The target is a PTS EIIB type-1 domain-containing protein, and the sequence used may be just one domain of it. The site is mostly helical, taking in residues along Q21–N35 and K51–H64, with E74 in a nearby loop.

Target sequence: MLKALSRVFKMLTQVNPNLVQDVDTIINAIGGMENLVETGACATRLRLTLKDTSIVNQKALKAHGAHGVVIIDERHIQIIYGVKANTYSQEMEERRIKHI

Starting antibody Fv: VH: EVQLQQSGAELVKPGASVKLSCKASGYTLTIPRFYWVKQRPGQGPEWIGEISPRSGLIKFNEKFKSKATLTVDKSSSTAYIQLSSLTSEDSAVYYCSSLGQDPENGDIEEYWGQGTTLTVSS VL: DVVMTQTPKFLLVSAGDRVTITCKASQSVGLWIAWYQQKPGQSPKLLIYYNTFRATGVPDRFTGSGYGTDFTFTISAVQAEDLAVYFCQQTFNVPYTFGGGTKLEIK

This is the structural model for those sequences.
């Protein structure tokens, strides 16, 4: 059982082509990597700090599968993605670090 | 109603510089971004770049990096493009555009200036 | 740069006809395609963004479809006021390149 769970965990943590495409879409919808200051997530939401939230393409995020887009203020946005939110946050943070 | 008013036609000599303007009016809040397009007669538009006044972000077509400089004056809601070392290849209509988005439903409206004709003639 | 190859370059149709215009991208742009209308002597006007969304006030006879590299713009029943040049634009990779255009004329 522990070996099977470890194998499943390793498969789930490998870069998935769907994950890459999903994050490409999210990053473009938020105005690109240049607009991304800080990533984060809670249970069901991406919690992002951006340079400018007014350039976010909200309809693209919803068409991509976001259940909602909440603009908190000019620099803070929450995108409701459900259980995928944490995985998206992790991939986005890895890209943000490499982008610096 | 949102309007983008561009500066008037320019006739300039090769080697000179020119600064074109685009003033936005009718916005109740800040302008999220301005972008510029070059269009020669009978040809498709060519995207030059964009500037976001609130964040300072600039995205640029590398083709225009040494040719064009984008600036904005937030207090007057006016965007500028300065074109340097002009040649006949720079003769075109230059458009500014601004993107609006309804905060409630995300609907997109795009506003365009009337265009500024630049003629570079020896 | 992503090259947008737009076809056809010219169309002559009758009012009520269905018009189909295609754009092919030299690399995948996902769903990040916009379509513009430019009437003679006027600025371009955004019709479609993110492949399928109509801009505010655009009639439903204008539609977009496609994915990745192959995109189609359709006018379901052409009206006389649709006389214009139409352009696609990819909005995925900077620079955001346009297609060469399709001139639509109506008999």
């Amino acid at each position: 059982m522990l070996k099977a769970l470890s194998r499943v965990f390793k498969m789930l943590t490998q870069v998935n082509p769907n994950l890459v495409q999903d994050v490409d879409t999210i990053i473009n919808a938020i105005g690109g990597m240049e607009n991304l200051v800080e990533t984060g997530a809670c249970a069901t939401r991406l919690r992002l700090t951006l340079k400018d939230t007014s350039i976010v393409n909200q309809k693209a995020l919803k068409a991509h599968g976001a259940h909602g887009v909440v603009i908190i203020d000019e620099r803070h946005i929450q995108i409701i993605y459900g259980v995928k939110a944490n995985t998206y946050s992790q991939e986005m943070e890895e890209r943000r670090i490499k982008h610096i | 109603e949102v309007q983008l008013q561009q500066s008037g036609a320019e006739l300039v000599k090769p080697g000179a510089s020119v600064k074109l303007s685009c003033k936005a009016s009718g916005y109740t809040l800040t302008i999220p971004r301005f972008y510029w397009v070059k269009q020669r007669p009978g040809q498709g538009p060519e995207w030059i770049g964009e500037i976001s006044p609130r964040s300072g972000l600039i995205k640029f077509n590398e083709k225009f990096k040494s040719k064009a400089t984008l600036t904005v004056d937030k207090s007057s809601s006016t965007a500028y493009i300065q074109l340097s070392s002009l040649t006949s290849e720079d003769s075109a209509v230059y458009y500014c555009s601004s993107l609006g988005q309804d905060p409630e439903n995300g609907d997109i409206e795009e506003y365009w200036g009337q265009g500024t004709t630049l003629t570079v003639s020896s | 740069d992503v090259v947008m190859t737009q076809t056809p370059k010219f169309l002559l149709v009758s009012a009520g006809d269905r018009v189909t215009i295609t754009c092919k991208a030299s690399q995948s742009v996902g769903l990040w395609i916009a379509w513009y209308q430019q009437k003679p002597g006027q600025s371009p006007k955004l019709l479609i963004y993110y492949n399928t969304f109509r801009a505010t006030g655009v009639p439903d006879r204008f539609t977009g479809s496609g994915y990745g590299t192959d995109f189609t713009f359709t006018i379901s029943a052409v009206q006389a006021e649709d006389l214009a040049v139409y352009f696609c634009q990819q909005t995925f990779n900077v620079p955001y390149t346009f297609g060469g255009g399709t001139k639509l004329e109506i008999k």

Heavy-chain residues carry H:, light-chain residues L:, and target residues no prefix; numbering is sequential along each chain. All structures and outcomes here are computed predictions, which real binding may not follow.

At the start, the heavy chain meets E34, N35 and the stretch from K51 to K59, while the light chain lies against N28, A29, K59, A60 and A63. Each variant is made from, and compared with, the best design so far, called the working design.

## Variant 1: H:P32L and L:Y50M

With H:P32L and L:Y50M together, the modelled interface deteriorates sharply. H:P32 in CDR-H1 only grazes D52, S54 and I55, while L:Y50 in CDR-L2 rests on A60 and A63. The variant has no reliably predicted binding position. Losing either proline's rigidity or tyrosine's flat ring could be responsible, and neither mutation is kept.

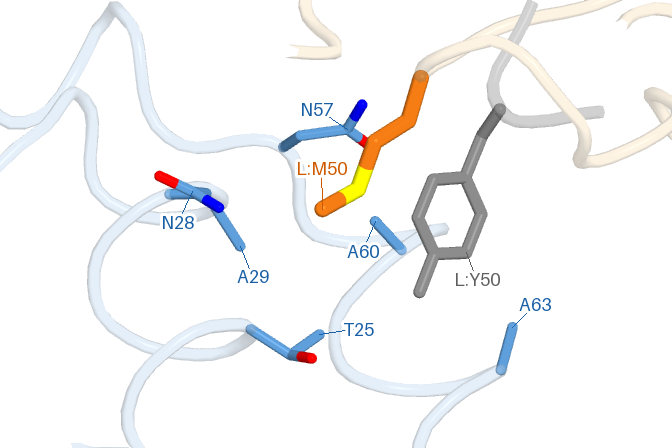
L:Y50M near T25, N28, A60 and A63, with the old side chain gray, the new one orange and target residues blue. In every panel, a dashed line is a polar contact in that particular model; the text goes by what most predictions agree on, which may be fewer bonds.

## Variant 2: L:Y49D

L:Y49D is expected to give a much weaker binder. This framework tyrosine makes only slight contact with N57 and K59, yet with aspartate the model cannot place the antibody with confidence. Although a negative charge might seem to suit K59, the ring may matter more, perhaps by supporting CDR-L2. Tyrosine stays.

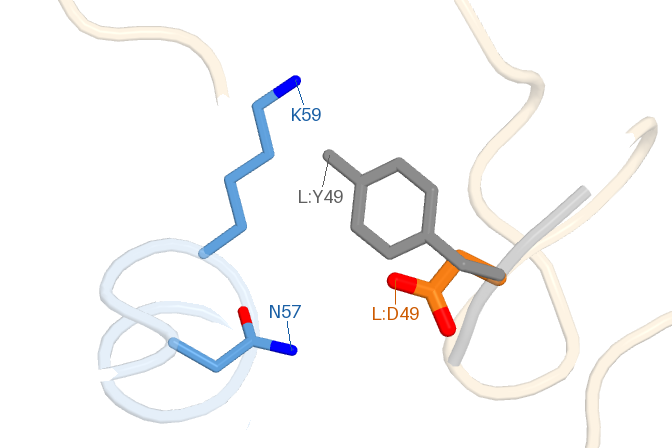
L:Y49D beside target residues N57 and K59.

## Variant 3: H:F34M

H:F34M leaves the modelled interface essentially unchanged. Neither side chain at this CDR-H1 position touches the target consistently, which may explain why one hydrophobic residue can replace another. The working design keeps phenylalanine.

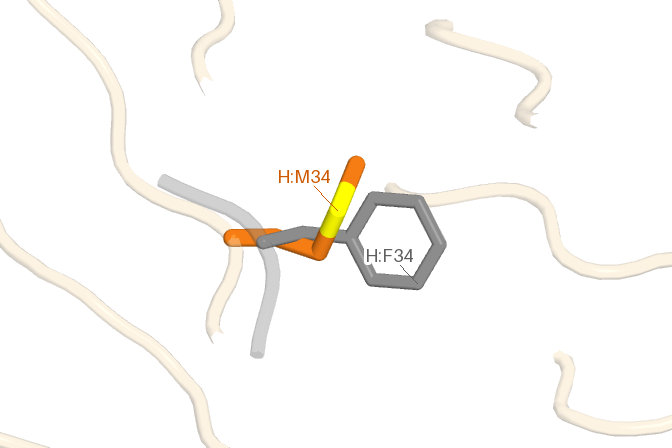
H:F34M, with no target residue close enough to be drawn.

## Variant 4: L:G30L

The modelled interface improves greatly with L:G30L. Glycine in CDR-L1 makes no lasting contact, whereas leucine packs against Q21, and framework residue L:Y67 gains a hydrogen bond to the same glutamine. Leucine probably fills empty space beside the helix, where even a polar residue like glutamine offers methylene groups to pack on. This becomes the working design.

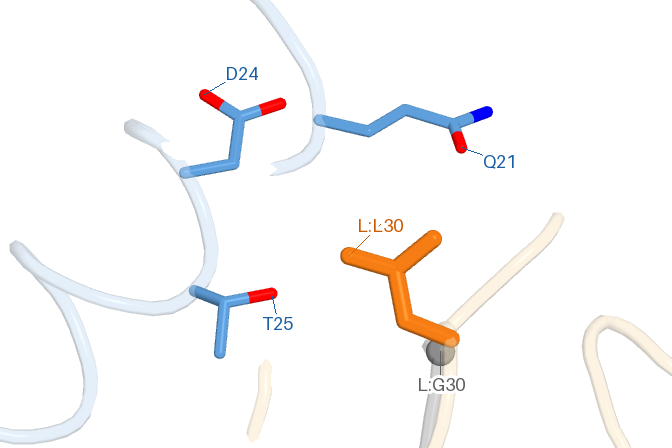
L:G30L alongside Q21, D24 and T25.

## Variant 5: L:T91Q

Adding L:T91Q is expected to make a stronger binder. Both threonine and glutamine at this CDR-L3 position hydrogen-bond to N28 through their backbone, so the contacts do not explain the gain. The mutation joins L:G30L in the working design.

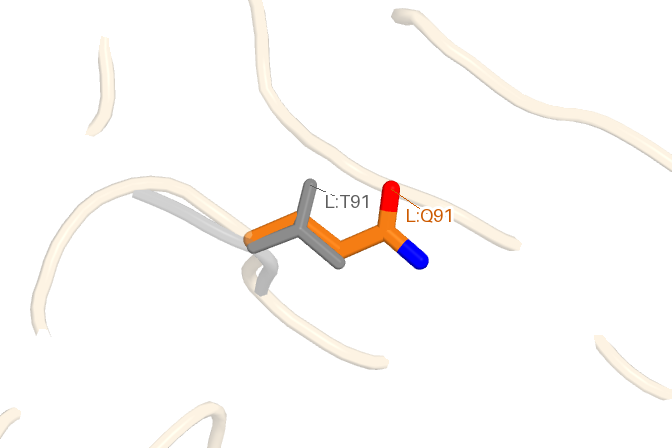
L:T91Q, with no target residue near enough to appear.

## Variant 6: L:L30R

L:L30R makes the modelled interface much worse. Arginine still packs on Q21 and adds a salt bridge to D24, but L:F92 loses its packing against N28. An exposed salt bridge often yields little, because both charges must give up water, and this one may also disturb neighbouring packing. Leucine is retained.

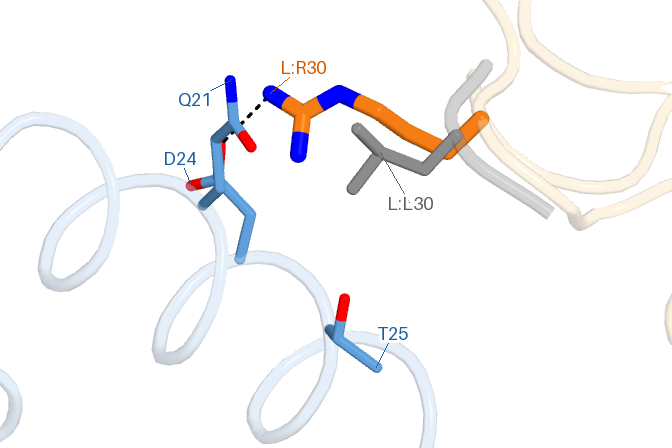
L:L30R next to Q21, D24 and T25.

## Variant 7: L:L30H

With L:L30H, the design is expected to be a weaker binder. Histidine packs against Q21 just as leucine does, so the difference may lie in its more polar ring, which sheds water less readily. The working design is unchanged.

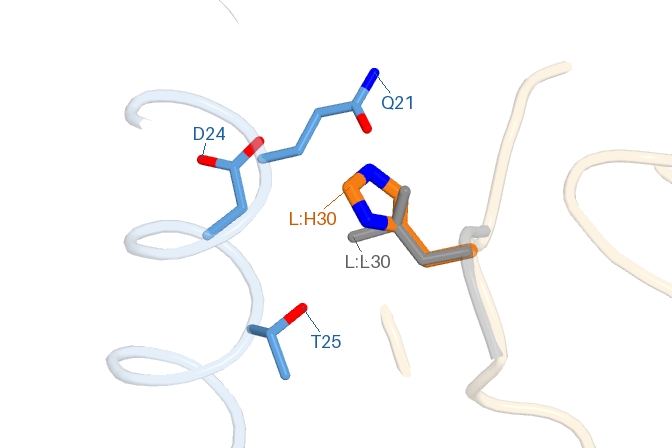
L:L30H facing Q21, D24 and T25.

## Variant 8: L:Y50I

The modelled interface deteriorates severely with L:Y50I. Tyrosine covers A60 and A63, but with isoleucine no dependable binding arrangement emerges. Alanines leave a shallow helix surface that plausibly suits a broad ring better than a branched aliphatic chain. Variant 1 fits this reading, though it also carries a second mutation. L:Y50 remains.

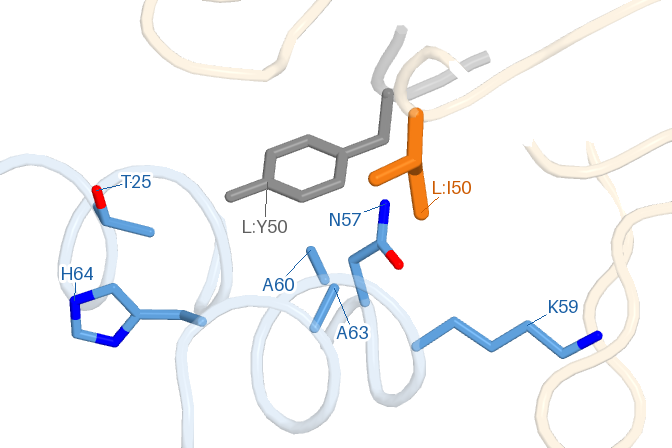
L:Y50I among target residues including T25, K59, A60 and A63.

## Variant 9: L:L30Y

L:L30Y is expected to bind about as well as the working design. Tyrosine keeps the packing on Q21 and also reaches D24, packing against it and forming a hydrogen bond. These additions bring no net gain, suggesting that the nonpolar bulk shared with leucine is what counts. Leucine stays in place.

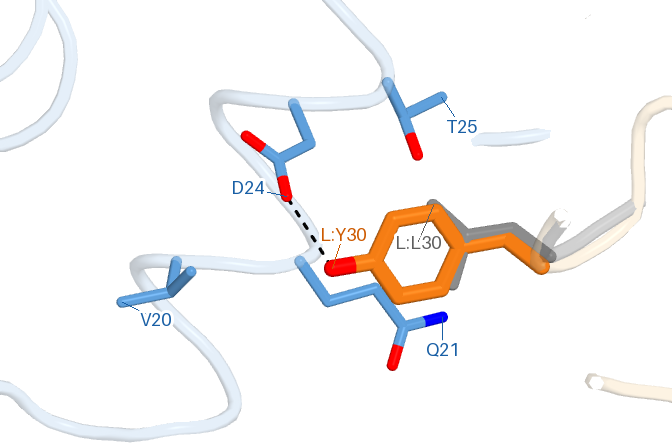
L:L30Y near V20, Q21, D24 and T25.

## Variant 10: H:S55Q and L:Y96L

Combining H:S55Q and L:Y96L gives what is expected to be a far weaker binder. In CDR-H2, glutamine packs on K51 as serine does; in CDR-L3, leucine loses tyrosine's faint contact with N28. The antibody shifts on the target, and H:L57 comes away from E34, N35 and K51. Either a longer side chain beside that patch or a missing ring near the junction of the two chains could cause the shift. Both mutations are dropped.

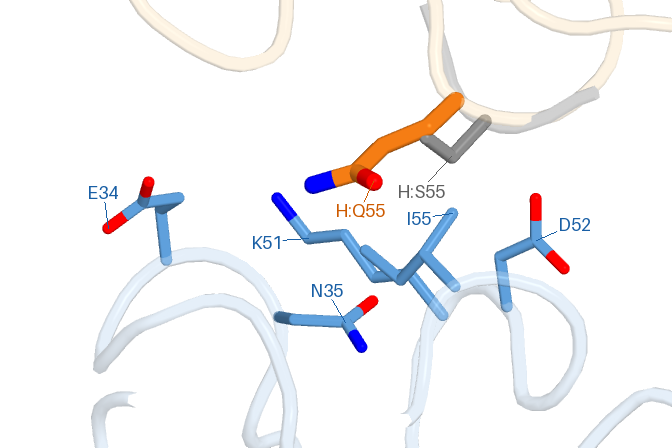
H:S55Q with E34, N35, K51, D52 and I55.

## Variant 11: H:D107T and L:F92L

H:D107T with L:F92L causes a steep deterioration of the modelled interface. In the working design, H:D107 in CDR-H3 forms a salt bridge with K59, and L:F92 in CDR-L3 packs on D24 and N28. The variant removes both the charge and the ring, and its position on the target becomes uncertain. The two effects cannot be separated, and neither mutation is adopted.

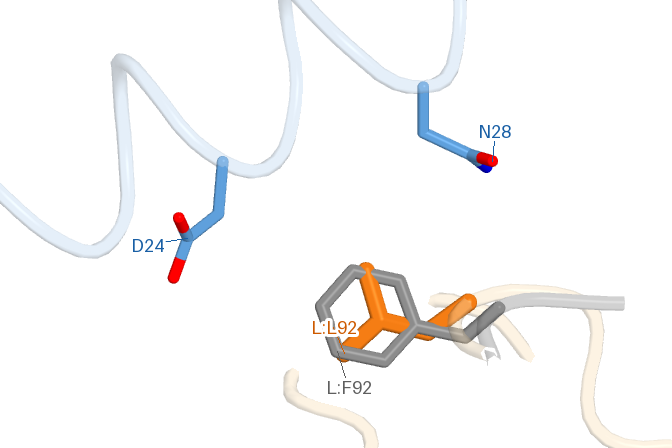
L:F92L beside D24 and N28.

## Variant 12: L:F53E and L:F92Y

The pair L:F53E and L:F92Y is expected to yield a weaker binder. L:F53 in CDR-L2 packs on K59 and A63, whereas glutamate merely brushes A63 and forms no salt bridge with K59. L:Y92 trades packing on D24 and N28 for a hydrogen bond to D24. Although L:Y49 gains packing on K59 and L:Y50 on T25, the loss of nonpolar contact at one or both mutated positions may outweigh this. Both phenylalanines stay.

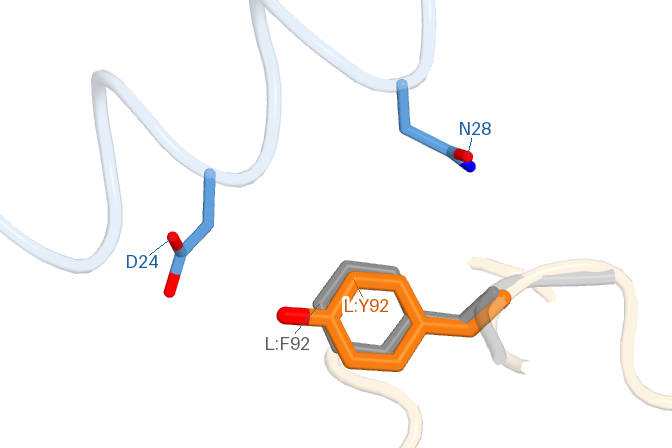
L:F92Y next to D24 and N28.

## Variant 13: L:L30N

Under L:L30N, the modelled interface deteriorates markedly. Asparagine hydrogen-bonds to T25 but gives up leucine's packing on Q21. Together with the arginine, histidine and tyrosine results, this suggests that the position rewards an uncharged, largely hydrophobic side chain more than an extra polar bond. Leucine is kept.

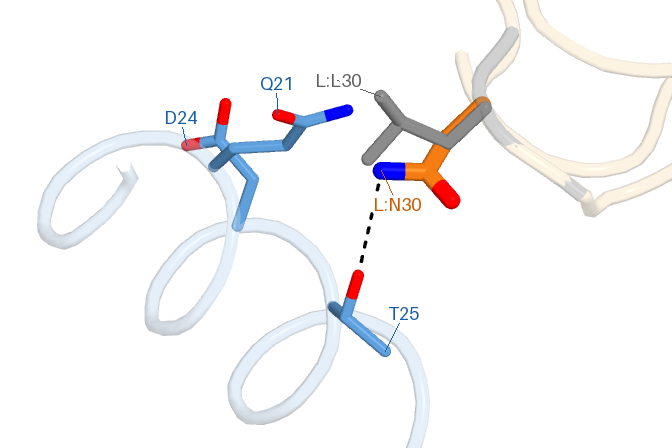
L:L30N near Q21, D24 and T25.

## Variant 14: H:I31V

H:I31V makes no appreciable difference to predicted binding. Neither residue at this CDR-H1 position stays in contact with the target, so removing one carbon probably costs nothing at the interface. The working design retains isoleucine.

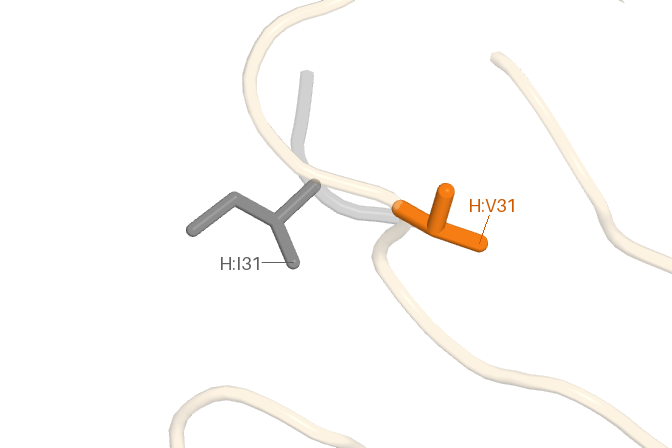
H:I31V, with no target residue within drawing distance.

## Variant 15: H:R33K and L:F53L

With H:R33K and L:F53L, the modelled interface improves. Lysine in CDR-H1 lets go of arginine's contact with I55, while leucine preserves phenylalanine's packing on K59 and A63. L:Y49 now packs on K59 and L:Y50 on T25, perhaps because a smaller residue at L:53 lets them settle closer. Those same contacts appear in variant 12, however, so they cannot alone explain the gain. Neither mutation can be credited separately, and both are carried forward.

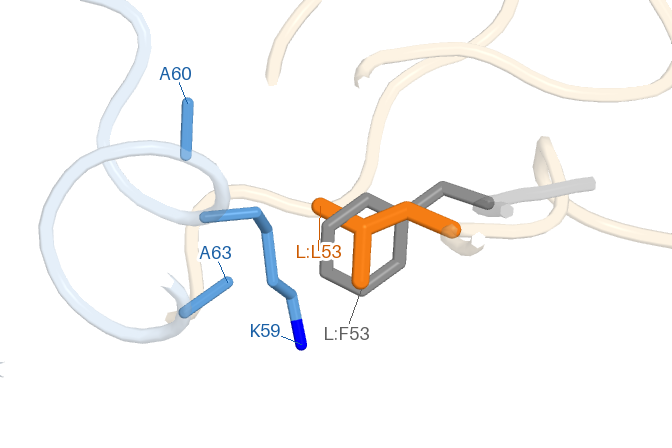
L:F53L against K59, A60 and A63.

## The resulting design

The best design overall is variant 15, carrying H:R33K, L:G30L, L:F53L and L:T91Q. Its interface is predicted with confidence, and it is expected to be a much stronger binder than the starting antibody.

Final sequence: VH: EVQLQQSGAELVKPGASVKLSCKASGYTLTIPKFYWVKQRPGQGPEWIGEISPRSGLIKFNEKFKSKATLTVDKSSSTAYIQLSSLTSEDSAVYYCSSLGQDPENGDIEEYWGQGTTLTVSS VL: DVVMTQTPKFLLVSAGDRVTITCKASQSVLLWIAWYQQKPGQSPKLLIYYNTLRATGVPDRFTGSGYGTDFTFTISAVQAEDLAVYFCQQQFNVPYTFGGGTKLEIK

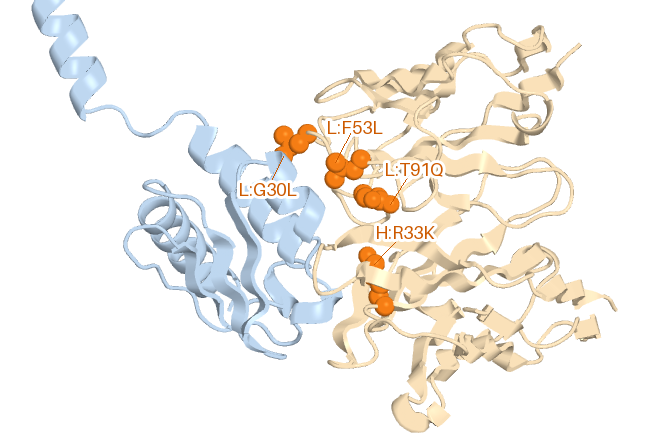
The final complex, with the target pale blue, the binder pale orange and side chains that differ from the start as orange spheres.

## What the target wants

The predictions favor nonpolar packing by the light chain along the target's helices. At L:30, leucine or tyrosine suits Q21. Aromatic side chains are favored at L:49, by K59, and at L:50, over T25, A60 and A63. L:W32 covers T25, N28, A29 and A60, L:F92 lies against D24 and N28, and a hydrophobic L:53 meets K59 and A63. Glutamine is preferred to threonine at L:91, for reasons the contacts leave open.

On the heavy chain, the modelled interface rests on salt bridges from H:R54 to D52 and H:D107 to K59, hydrogen bonds from H:K59 and H:Q101 to the target backbone, and H:L57 packing on E34, N35 and K51. None of these is tested alone. H:31 and H:34 tolerate the conservative changes tried.

The predictions argue against glycine, arginine, histidine or asparagine at L:30, against the tested replacements for the rings at L:49 and L:50, and more generally against trading established packing for a new hydrogen bond or salt bridge.